Editing a nanobody against UPF0102 protein E2O74_06780

The target is UPF0102 protein E2O74_06780, from a Chloroflexota bacterium: MTSHLTPRELGTHGERLAEEHLVGLGYRILDRNWRWQKGELDLVAEQGDEVVFVEVKTRRSQTYGPPEESITRAKRDKLIQTAYAYLGSANRQDVHWRIDVVAIDMERDGTVIRLEHIVSAVEGD

The starting nanobody, numbered sequentially rather than by an antibody scheme: QVQLVESGGGLVQVGGSLRLSCVVSGSIFNIIVMGWYRQAPGKRREMVADIYIGGRTRYAGSVKGRFTISRDNAKKTSYLQMNNVKPEDTGVYYCRLVDSTPYWGQGTQVTVSS

Modelled complex:
């Protein structure tokens, strides 16, 4: 039986994998799919005293299409804005924080091909 | 350098059991997925089972309920317990893992005889 996941299912699978990856490295997960009126955060984690916002990108296998593009400047600015909103809502404006990217290449059936964890993909202050 | 060494393959009678092991060596730290694939003569390599670093598992429908994958993260080892084996389980079994990129073992032969 051949099973192909929808884009939504692939995204959900990718987010689960990213979370498992972070937990495997000793991160503590604070929030998932956090939203406010101007944006959203895929994962919010903590490593030691640092808050880590994680953008999860699920990329298709080369067999089915081109690789996904990098995070645009506009998307980076939106992530930074949303990170500040999160920290403000949590009353944690003075913590060290950063934004990481976890990019996951997988087949349409959910088979994982590659996981790339880019630490500090977007600099925080 | 990363090396995957499979063991435990061989001849098994229909209805019997066999346990495969895959030991990973080298500089590799966060293995997100360990898995087993198989290839019968003239067929495509197919997924048999995956186990993620957190313990979540996934099985091919043809082996669900009969095979069990497990992993020991400290030993960088995965196991495939094959119970109630059938002739269609015959093939070369490959260990696979993913940290940032995928790695494959050289394979171990499993032959189910009547």
């Amino acid at each position: 039986m051949t099973s192909h996941l929808t884009p939504r299912e692939l995204g959900t699978h990718g987010e689960r994998l990213a979370e498992e990856h972070l937990v495997g490295l000793g991160y503590r997960i604070l929030d998932r799919n956090w939203r406010w009126q101007k944006g959203e955060l895929d994962l919010v984690a903590e490593q030691g005293d640092e808050v880590v916002f994680v953008e999860v990108k699920t990329r298709r296998s080369q067999t089915y299409g081109p690789p996904e593009e990098s995070i645009t400047r506009a998307k980076r600015d939106k992530l930074i804005q949303t990170a500040y909103a999160y920290l403000g809502s949590a009353n944690r404006q003075d913590v060290h924080w950063r934004i990481d990217v976890v990019a996951i290449d997988m087949e349409r059936d959910g088979t994982v091909i590659r996981l790339e964890h880019i630490v500090s993909a977007v600099e925080g202050d | 350098q990363v090396q995957l060494v499979e063991s435990g393959g061989g001849l098994v009678q229909v209805g019997g059991s066999l346990r495969l092991s895959c030991v990973v060596s080298g500089s590799i730290f966060n293995i997100i997925v360990m898995g087993w694939y198989r290839q019968a003569p003239g067929k495509r390599r197919e997924m048999v089972a995956d186990i993620y670093i957190g313990g979540r598992t996934r099985y091919a429908g043809s082996v669900k309920g009969r095979f069990t994958i497990s992993r020991d993260n400290a030993k960088k080892t995965s196991y495939l317990q094959m119970n109630n084996v059938k002739p269609e389980d015959t093939g070369v079994y490959y260990c696979r893992l993913v940290d940032s990129t995928p790695y494959w073992g050289q394979g171990t032969q499993v032959t189910v005889s009547s």

Every structure and every effect on binding described here is computed, not measured.

Would you expect S100R, in the binder's CDR3 loop, to help it engage the target?

Result: yes, it is predicted to help. Serine and arginine both hydrogen-bond to target L115, backbone to backbone, so the new side chain adds no evident contact of its own. Elsewhere, binder F29 settles against target L25, though the contacts do not show why. This variant becomes the incumbent, the best design so far and the base for further edits.

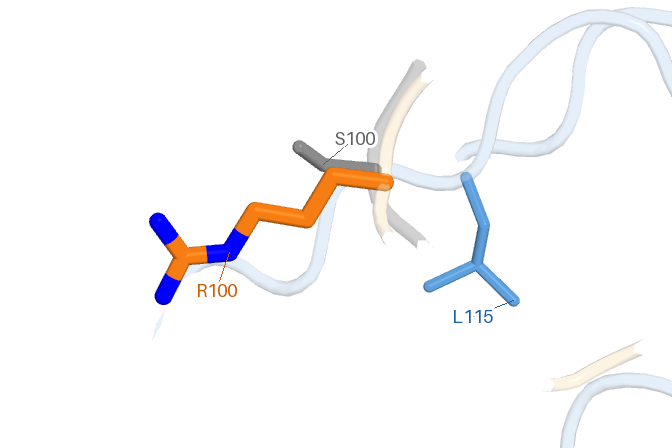
S100R beside target L115, with the old side chain in gray, the new one in orange and the target in blue. Dashes in these pictures mark polar contacts in a single prediction; a bond that most other predictions lack is treated as absent in the text.

Which direction does the affinity move with Y52L, in the binder's CDR2?

Result: predicted affinity moves sharply downward. The tyrosine lies against the target's helical residues H13 and L17. Leucine keeps L17 and touches target E20 but gives up H13, and a contact between binder V33 and target V112 does not make up the difference. A leucine may simply be too short to cover the surface that the aromatic ring spans. Y52 stays.

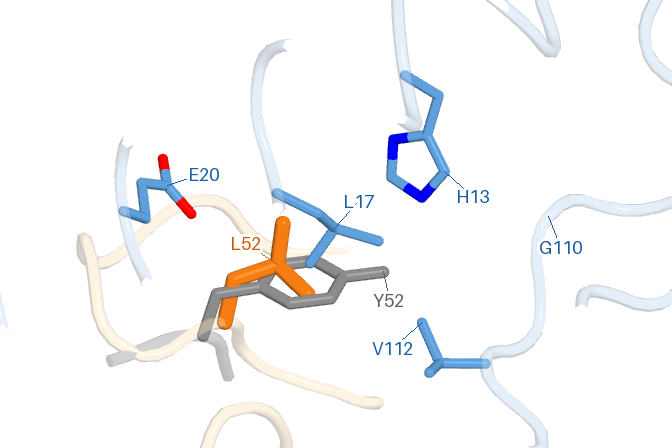
Y52L with target H13, L17 and E20.

Statement: I53L, in the binder's CDR2, would impair recognition of the target. True?

Result: not true; recognition is predicted to improve. Both isomers rest against target E20, while binder I32 trades its contact with target L115 for one with L17. Moving the side chain's branch point may let the loops sit more comfortably on the helix, but the contacts offer no firm explanation. L53 joins R100 in the incumbent.

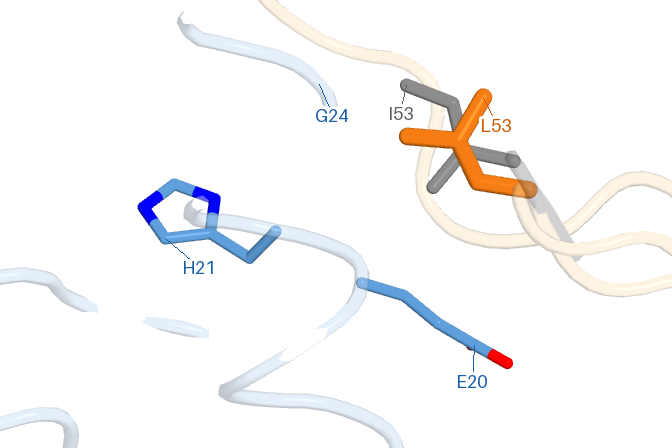
I53L with target E20, H21 and G24.

True or false: compared with the incumbent, combining F29R in CDR1 with D99Y, R100S and T101Y in CDR3 changes binding very little.

Result: false; predicted binding deteriorates badly, and the variant cannot be placed reliably on the target. In the incumbent, binder F29 leans on target L25, R100 bonds to the backbone of target L115, T101 grazes target I113, and D99 has no consistent partner. Replacing the phenylalanine and undoing the helpful S100R are both plausible costs, but their effects cannot be separated from the rest. None of the edits is kept.

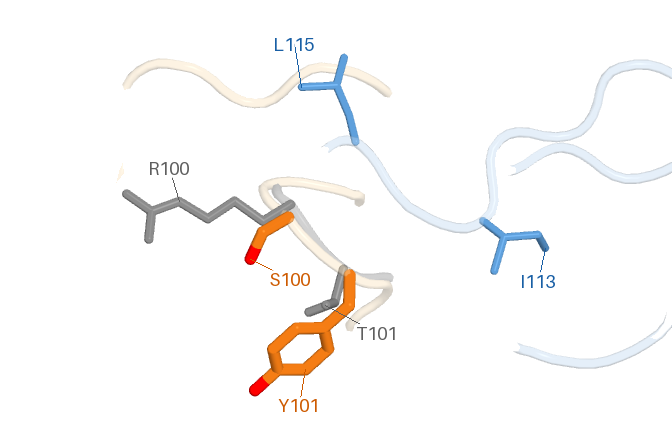
R100S and T101Y with target I113 and L115.

Would you expect F29P, I32L, L53I and R100D, spread over all three binding loops, to help the binder engage?

Result: no, they are predicted to hinder engagement severely, leaving no dependable bound structure. Before the edits, binder F29 touches target L25, I32 nestles among target L17, E20 and H21, L53 meets target E20, and R100 pairs with the backbone of target L115. Proline could distort CDR1, aspartate reverses a charge, and L53I undoes an earlier gain. No single edit can be blamed, and the incumbent stands.

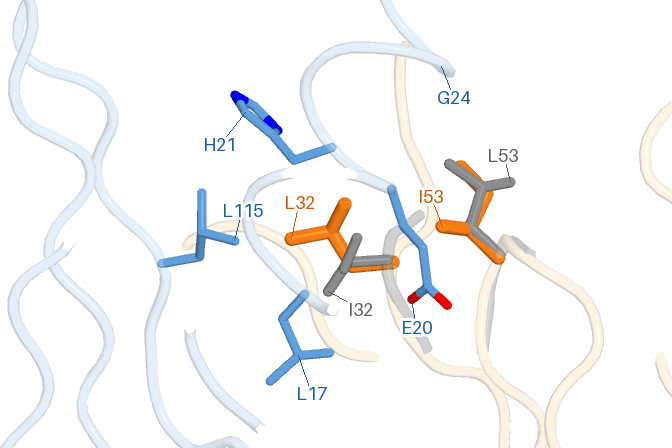
I32L and L53I laid onto the earlier design's pose, with target L17, E20, H21 and G24.

Which way does the affinity move with I32N alone, in the binder's CDR1?

Result: steeply downward in the prediction, with no trustworthy placement on the target. The isoleucine offers a nonpolar surface to target L17, E20 and H21. Asparagine is not much smaller, but its amide is costly to bury without hydrogen-bond partners. That suggests this patch of helix needs a hydrophobic neighbor. The edit is dropped.

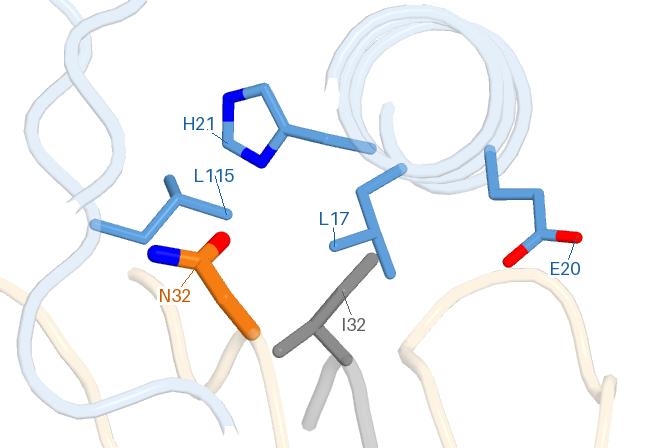
I32N with target L17, E20, H21 and L115.

Statement: F29S and N30D in CDR1, together with Y52R and G54S in CDR2, would impair recognition. True?

Result: true, modelled recognition is greatly impaired, and how the variant would sit is uncertain. In the incumbent, binder F29 and N30 both touch target L25, and N30 also hydrogen-bonds to target H21. Binder Y52 covers target H13 and L17, while G54 just brushes E20. Losing the aromatic rings could strip away useful packing, in line with Y52L, although the other edits may contribute too. The incumbent is unchanged.

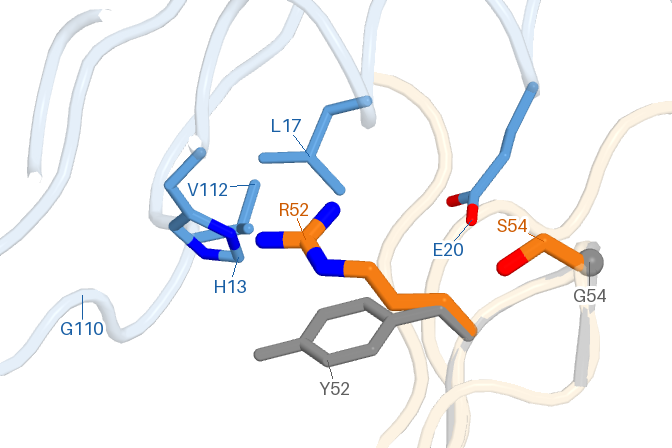
Y52R and G54S laid onto the earlier design's pose, with target H13, L17 and E20.

True or false: R58K, in the binder's CDR2, changes binding very little.

Result: false; computed binding deteriorates a great deal. The arginine reaches a target loop, hydrogen-bonding to T111 and to the backbone of D109. Lysine holds on to D109 but loses T111, while binder I32 regains contact with target L115. Since the positive charge is preserved, the likely difference is arginine's broad, flat guanidinium group, which can donate hydrogen bonds in several directions. R58 stays.

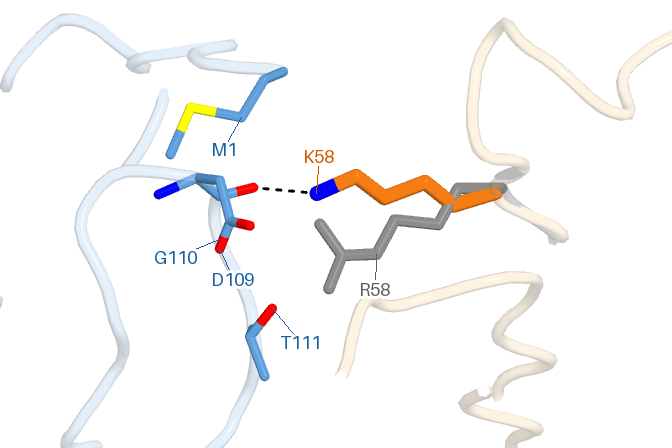
R58K with target D109, G110 and T111.

Would you expect I28V and I32L in CDR1, G54L in CDR2 and V98Y in CDR3 to help the binder engage?

Result: yes, together they are predicted to help. Binder V98 touches only target V112, whereas tyrosine extends along the target strand to R114 and L115 and hydrogen-bonds to the L115 backbone. At binder position 54, leucine rests on target E20 and V23, where glycine hardly reaches E20. Binder L32 keeps the isoleucine's partners, target L17, E20 and H21, and position 28 makes no lasting contact either way.

The interface also shifts elsewhere. Binder framework residue Y37 now touches and hydrogen-bonds to target T111, and Y52 gains a hydrogen bond to target H13. Binder N30 loses its hold on target H21 and L25. The larger side chains at 54 and 98 plausibly fill unused space, but the credit belongs to the set, and all four edits enter the incumbent.

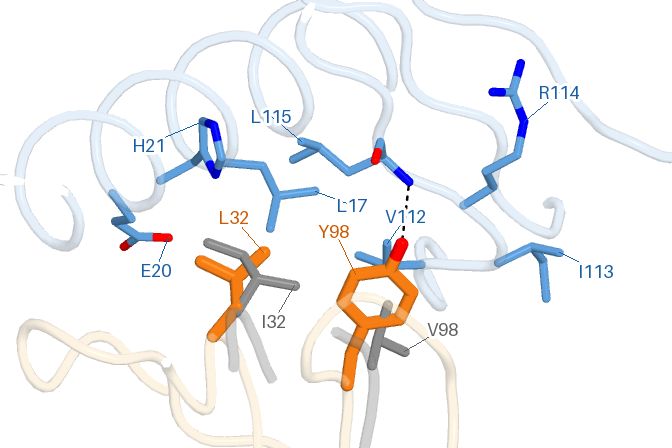
I32L and V98Y with target L17, E20, H21, V112, R114 and L115.

Which direction does the affinity take with R96I, in the binder's CDR3?

Result: predicted affinity falls a long way, and no convincing complex emerges. The arginine hydrogen-bonds to the backbone of target V112, where a loop runs into a strand. Isoleucine is shorter and has no side-chain donor, so the loss of that bond is a reasonable explanation. The incumbent keeps R96.

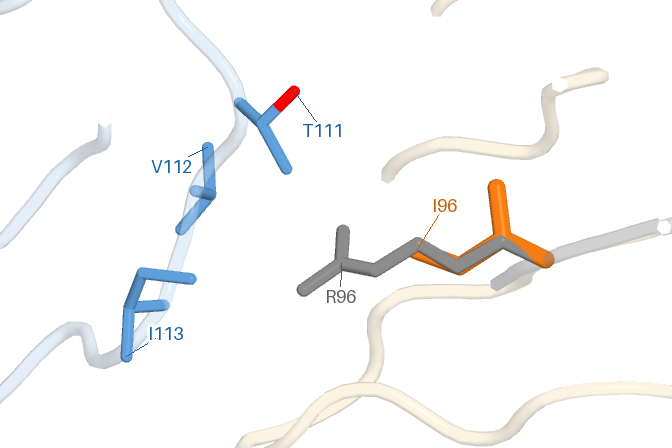
R96I laid onto the earlier design's pose, with target T111, V112 and I113.

Statement: R96G, at the same binder position, would impair recognition. True?

Result: true, recognition is expected to suffer heavily, and again the bound arrangement is unresolved. Glycine has no side chain to reach the backbone of target V112, and it may loosen CDR3 as well. Because removing the side chain also fails, a clash from isoleucine's branching is unlikely to be the whole story here. The edit is discarded.

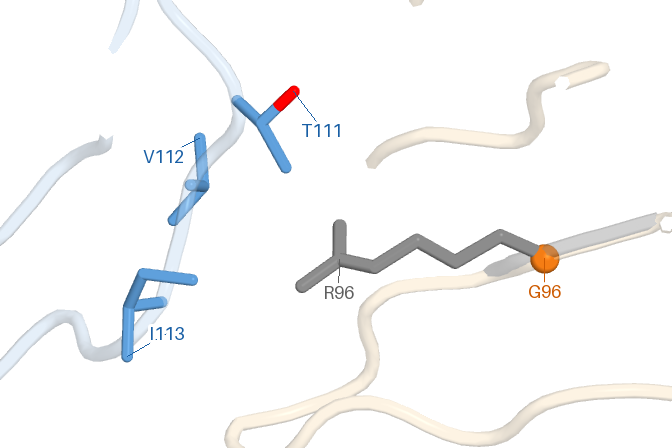
R96G laid onto the earlier design's pose, with target T111, V112 and I113.

True or false: compared with the incumbent, N30H in CDR1 changes binding very little.

Result: true; predicted binding is about the same. By now binder N30 only rests against target G24, and histidine makes glancing contact with G24 and L25. With the hydrogen bonds to target H21 already gone, there seems to be little for this swap to disturb. It brings no clear gain, so N30 remains.

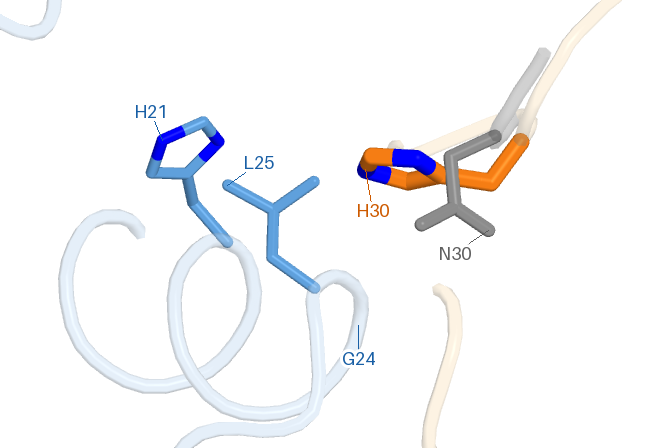
N30H with target H21, G24 and L25.

Would you expect N30M and L32S in CDR1, plus Y52G and R56H in CDR2, to help the binder engage?

Result: no, they should hinder it greatly according to the prediction, which finds no reliable fit. All four original residues face the target helix. Binder N30 touches target G24, L32 and Y52 share target L17 and E20, and Y52 bonds to target H13. Binder R56 also bonds to H13 and forms a salt bridge with E20, despite lying against the target's like-charged R16. The set probably removes both packing and polar support, in unknown proportions, and is not carried forward.

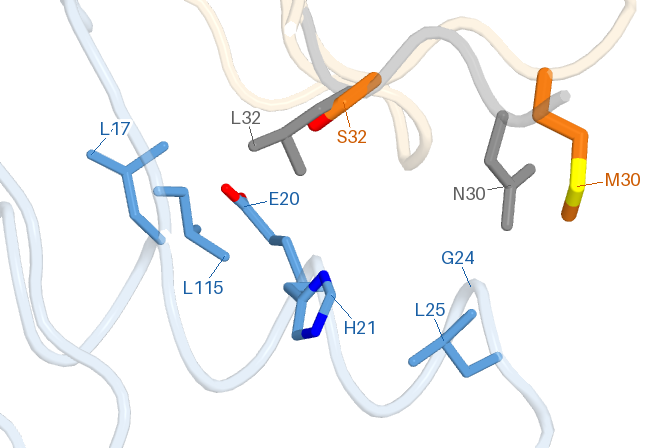
L32S and N30M laid onto the earlier design's pose, with target L17, E20, H21, G24 and L25.

Where does the affinity go with R96S, in the binder's CDR3?

Result: far downward, as computed, with no well-defined binding position. Serine can donate a hydrogen bond, but it is probably too short to reach the target V112 backbone as arginine does. A nonpolar residue, glycine and a small polar residue have now all failed here, suggesting a need for arginine's reach, its donor groups and perhaps its charge. R96 is retained.

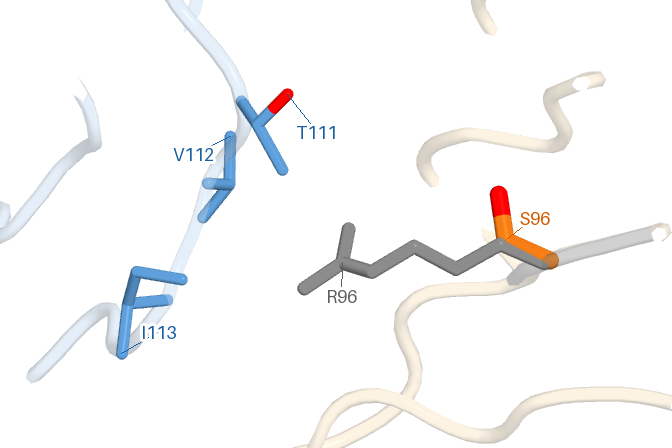
R96S laid onto the earlier design's pose, with target T111, V112 and I113.

Statement: Y52F, in the binder's CDR2, would impair recognition. True?

Result: true, recognition is predicted to be impaired. Phenylalanine preserves the ring's contacts with target H13, L17 and E20, but it lacks the hydroxyl and loses the hydrogen bond to H13. The setback is clear, though milder than Y52L was in an earlier incumbent. Taken together, the two variants suggest that the ring and the hydroxyl each contribute. Tyrosine keeps its place.

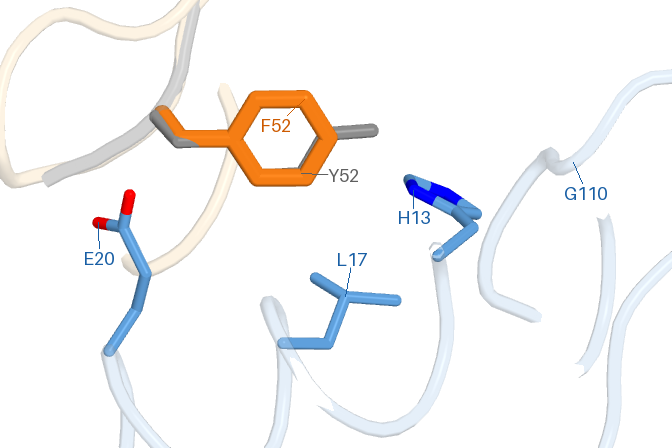
Y52F with target H13, L17, E20 and G110.

True or false: N30Y in CDR1, with L53I, R56Y and R58K in CDR2, changes binding very little.

Result: false; modelled binding deteriorates sharply, and the variant's position on the target is unclear. In the incumbent, binder N30 touches target G24, and L53 skims target E20 and G24. Binder R56 supplies the salt bridge to target E20, while R58 lies against target H13 and G110 and bonds to the backbone of D109 and G110. R58K has already hurt alone, L53I reverses a gain, and tyrosine cannot form a salt bridge, so there are several suspects. The incumbent holds.

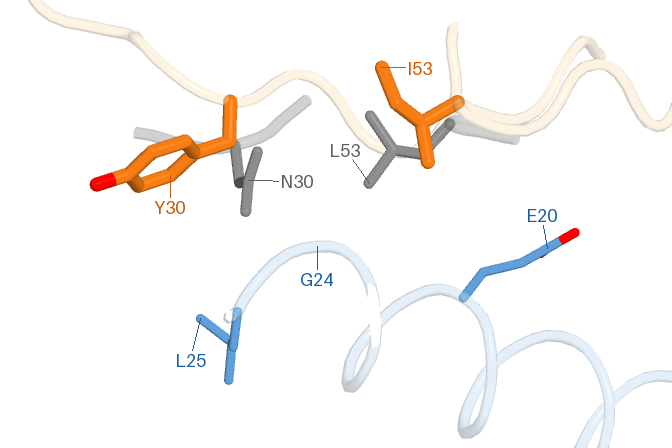
N30Y and L53I laid onto the earlier design's pose, with target E20, G24 and L25.

Would you expect R58H, in the binder's CDR2, to help it engage the target?

Result: no, engagement is predicted to be much poorer. Arginine's hydrogen bonds to the backbone of target D109 and G110 disappear, along with its packing against H13 and G110, and histidine manages only a faint touch on D109. As with lysine, the replacement seems unable to match arginine's combination of length and hydrogen-bonding geometry. The edit is not kept.

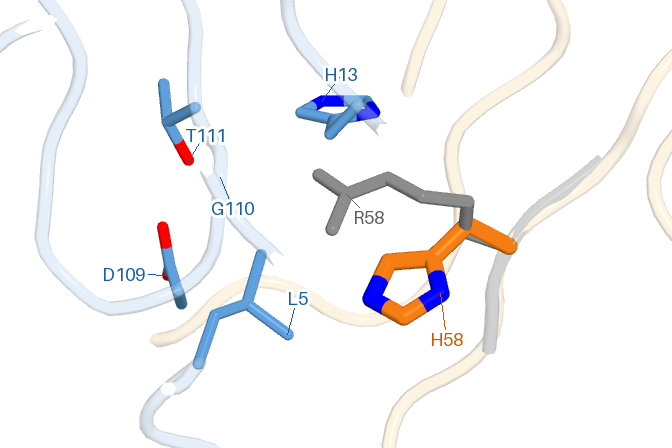
R58H with target H13, D109, G110 and T111.

The best design overall carries I28V, I32L, I53L, G54L, V98Y and S100R, and it is predicted to bind far better than the starting nanobody, with a confidently modelled interface.

Its sequence is: QVQLVESGGGLVQVGGSLRLSCVVSGSVFNILVMGWYRQAPGKRREMVADIYLLGRTRYAGSVKGRFTISRDNAKKTSYLQMNNVKPEDTGVYYCRLYDRTPYWGQGTQVTVSS

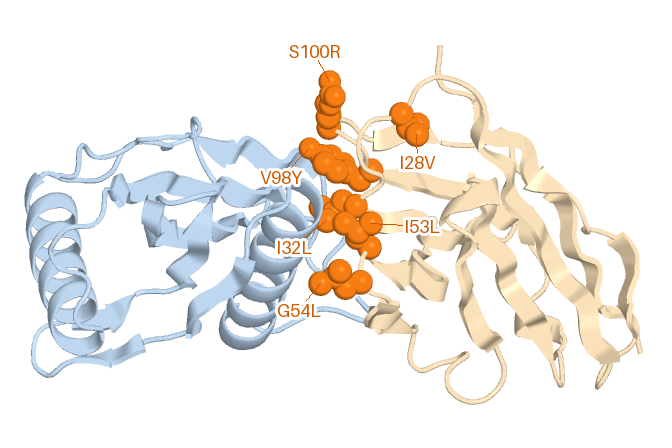
The whole final complex, with the target in pale blue, the binder in pale orange and the side chains that differ from the start as orange spheres.

What does this target want from a binder? Along its helix, the predictions favor nonpolar packing supported by well-placed polar groups. Binder position 32 suits isoleucine or leucine against target L17, E20 and H21. Position 52 suits tyrosine, whose ring covers the helix while its hydroxyl bonds to target H13. Binder F29 on target L25, L54 on target E20 and V23, and the salt bridge from R56 to target E20 complete this face, though none is tested alone. Leucine is favored over isoleucine at binder position 53.

Along the target's loop and strand, from D109 to L115, the predictions favor long side chains that hydrogen-bond to the backbone. Binder R58 and R96 have the strongest support, since every replacement tried is far worse. Binder Y98 fits the same pattern at target L115, although it arrives as part of a group, and Y37 adds a bond to target T111. Arginine is also preferred to serine at binder position 100, for reasons the contacts leave open.

The edits to avoid, on these predictions, are those that shorten binder R58 or R96, put a small polar residue at 32, or take the ring or hydroxyl from Y52. Position 30 tolerates histidine, but at the main contacts even swaps that look conservative, such as R58K and Y52F, weaken predicted binding.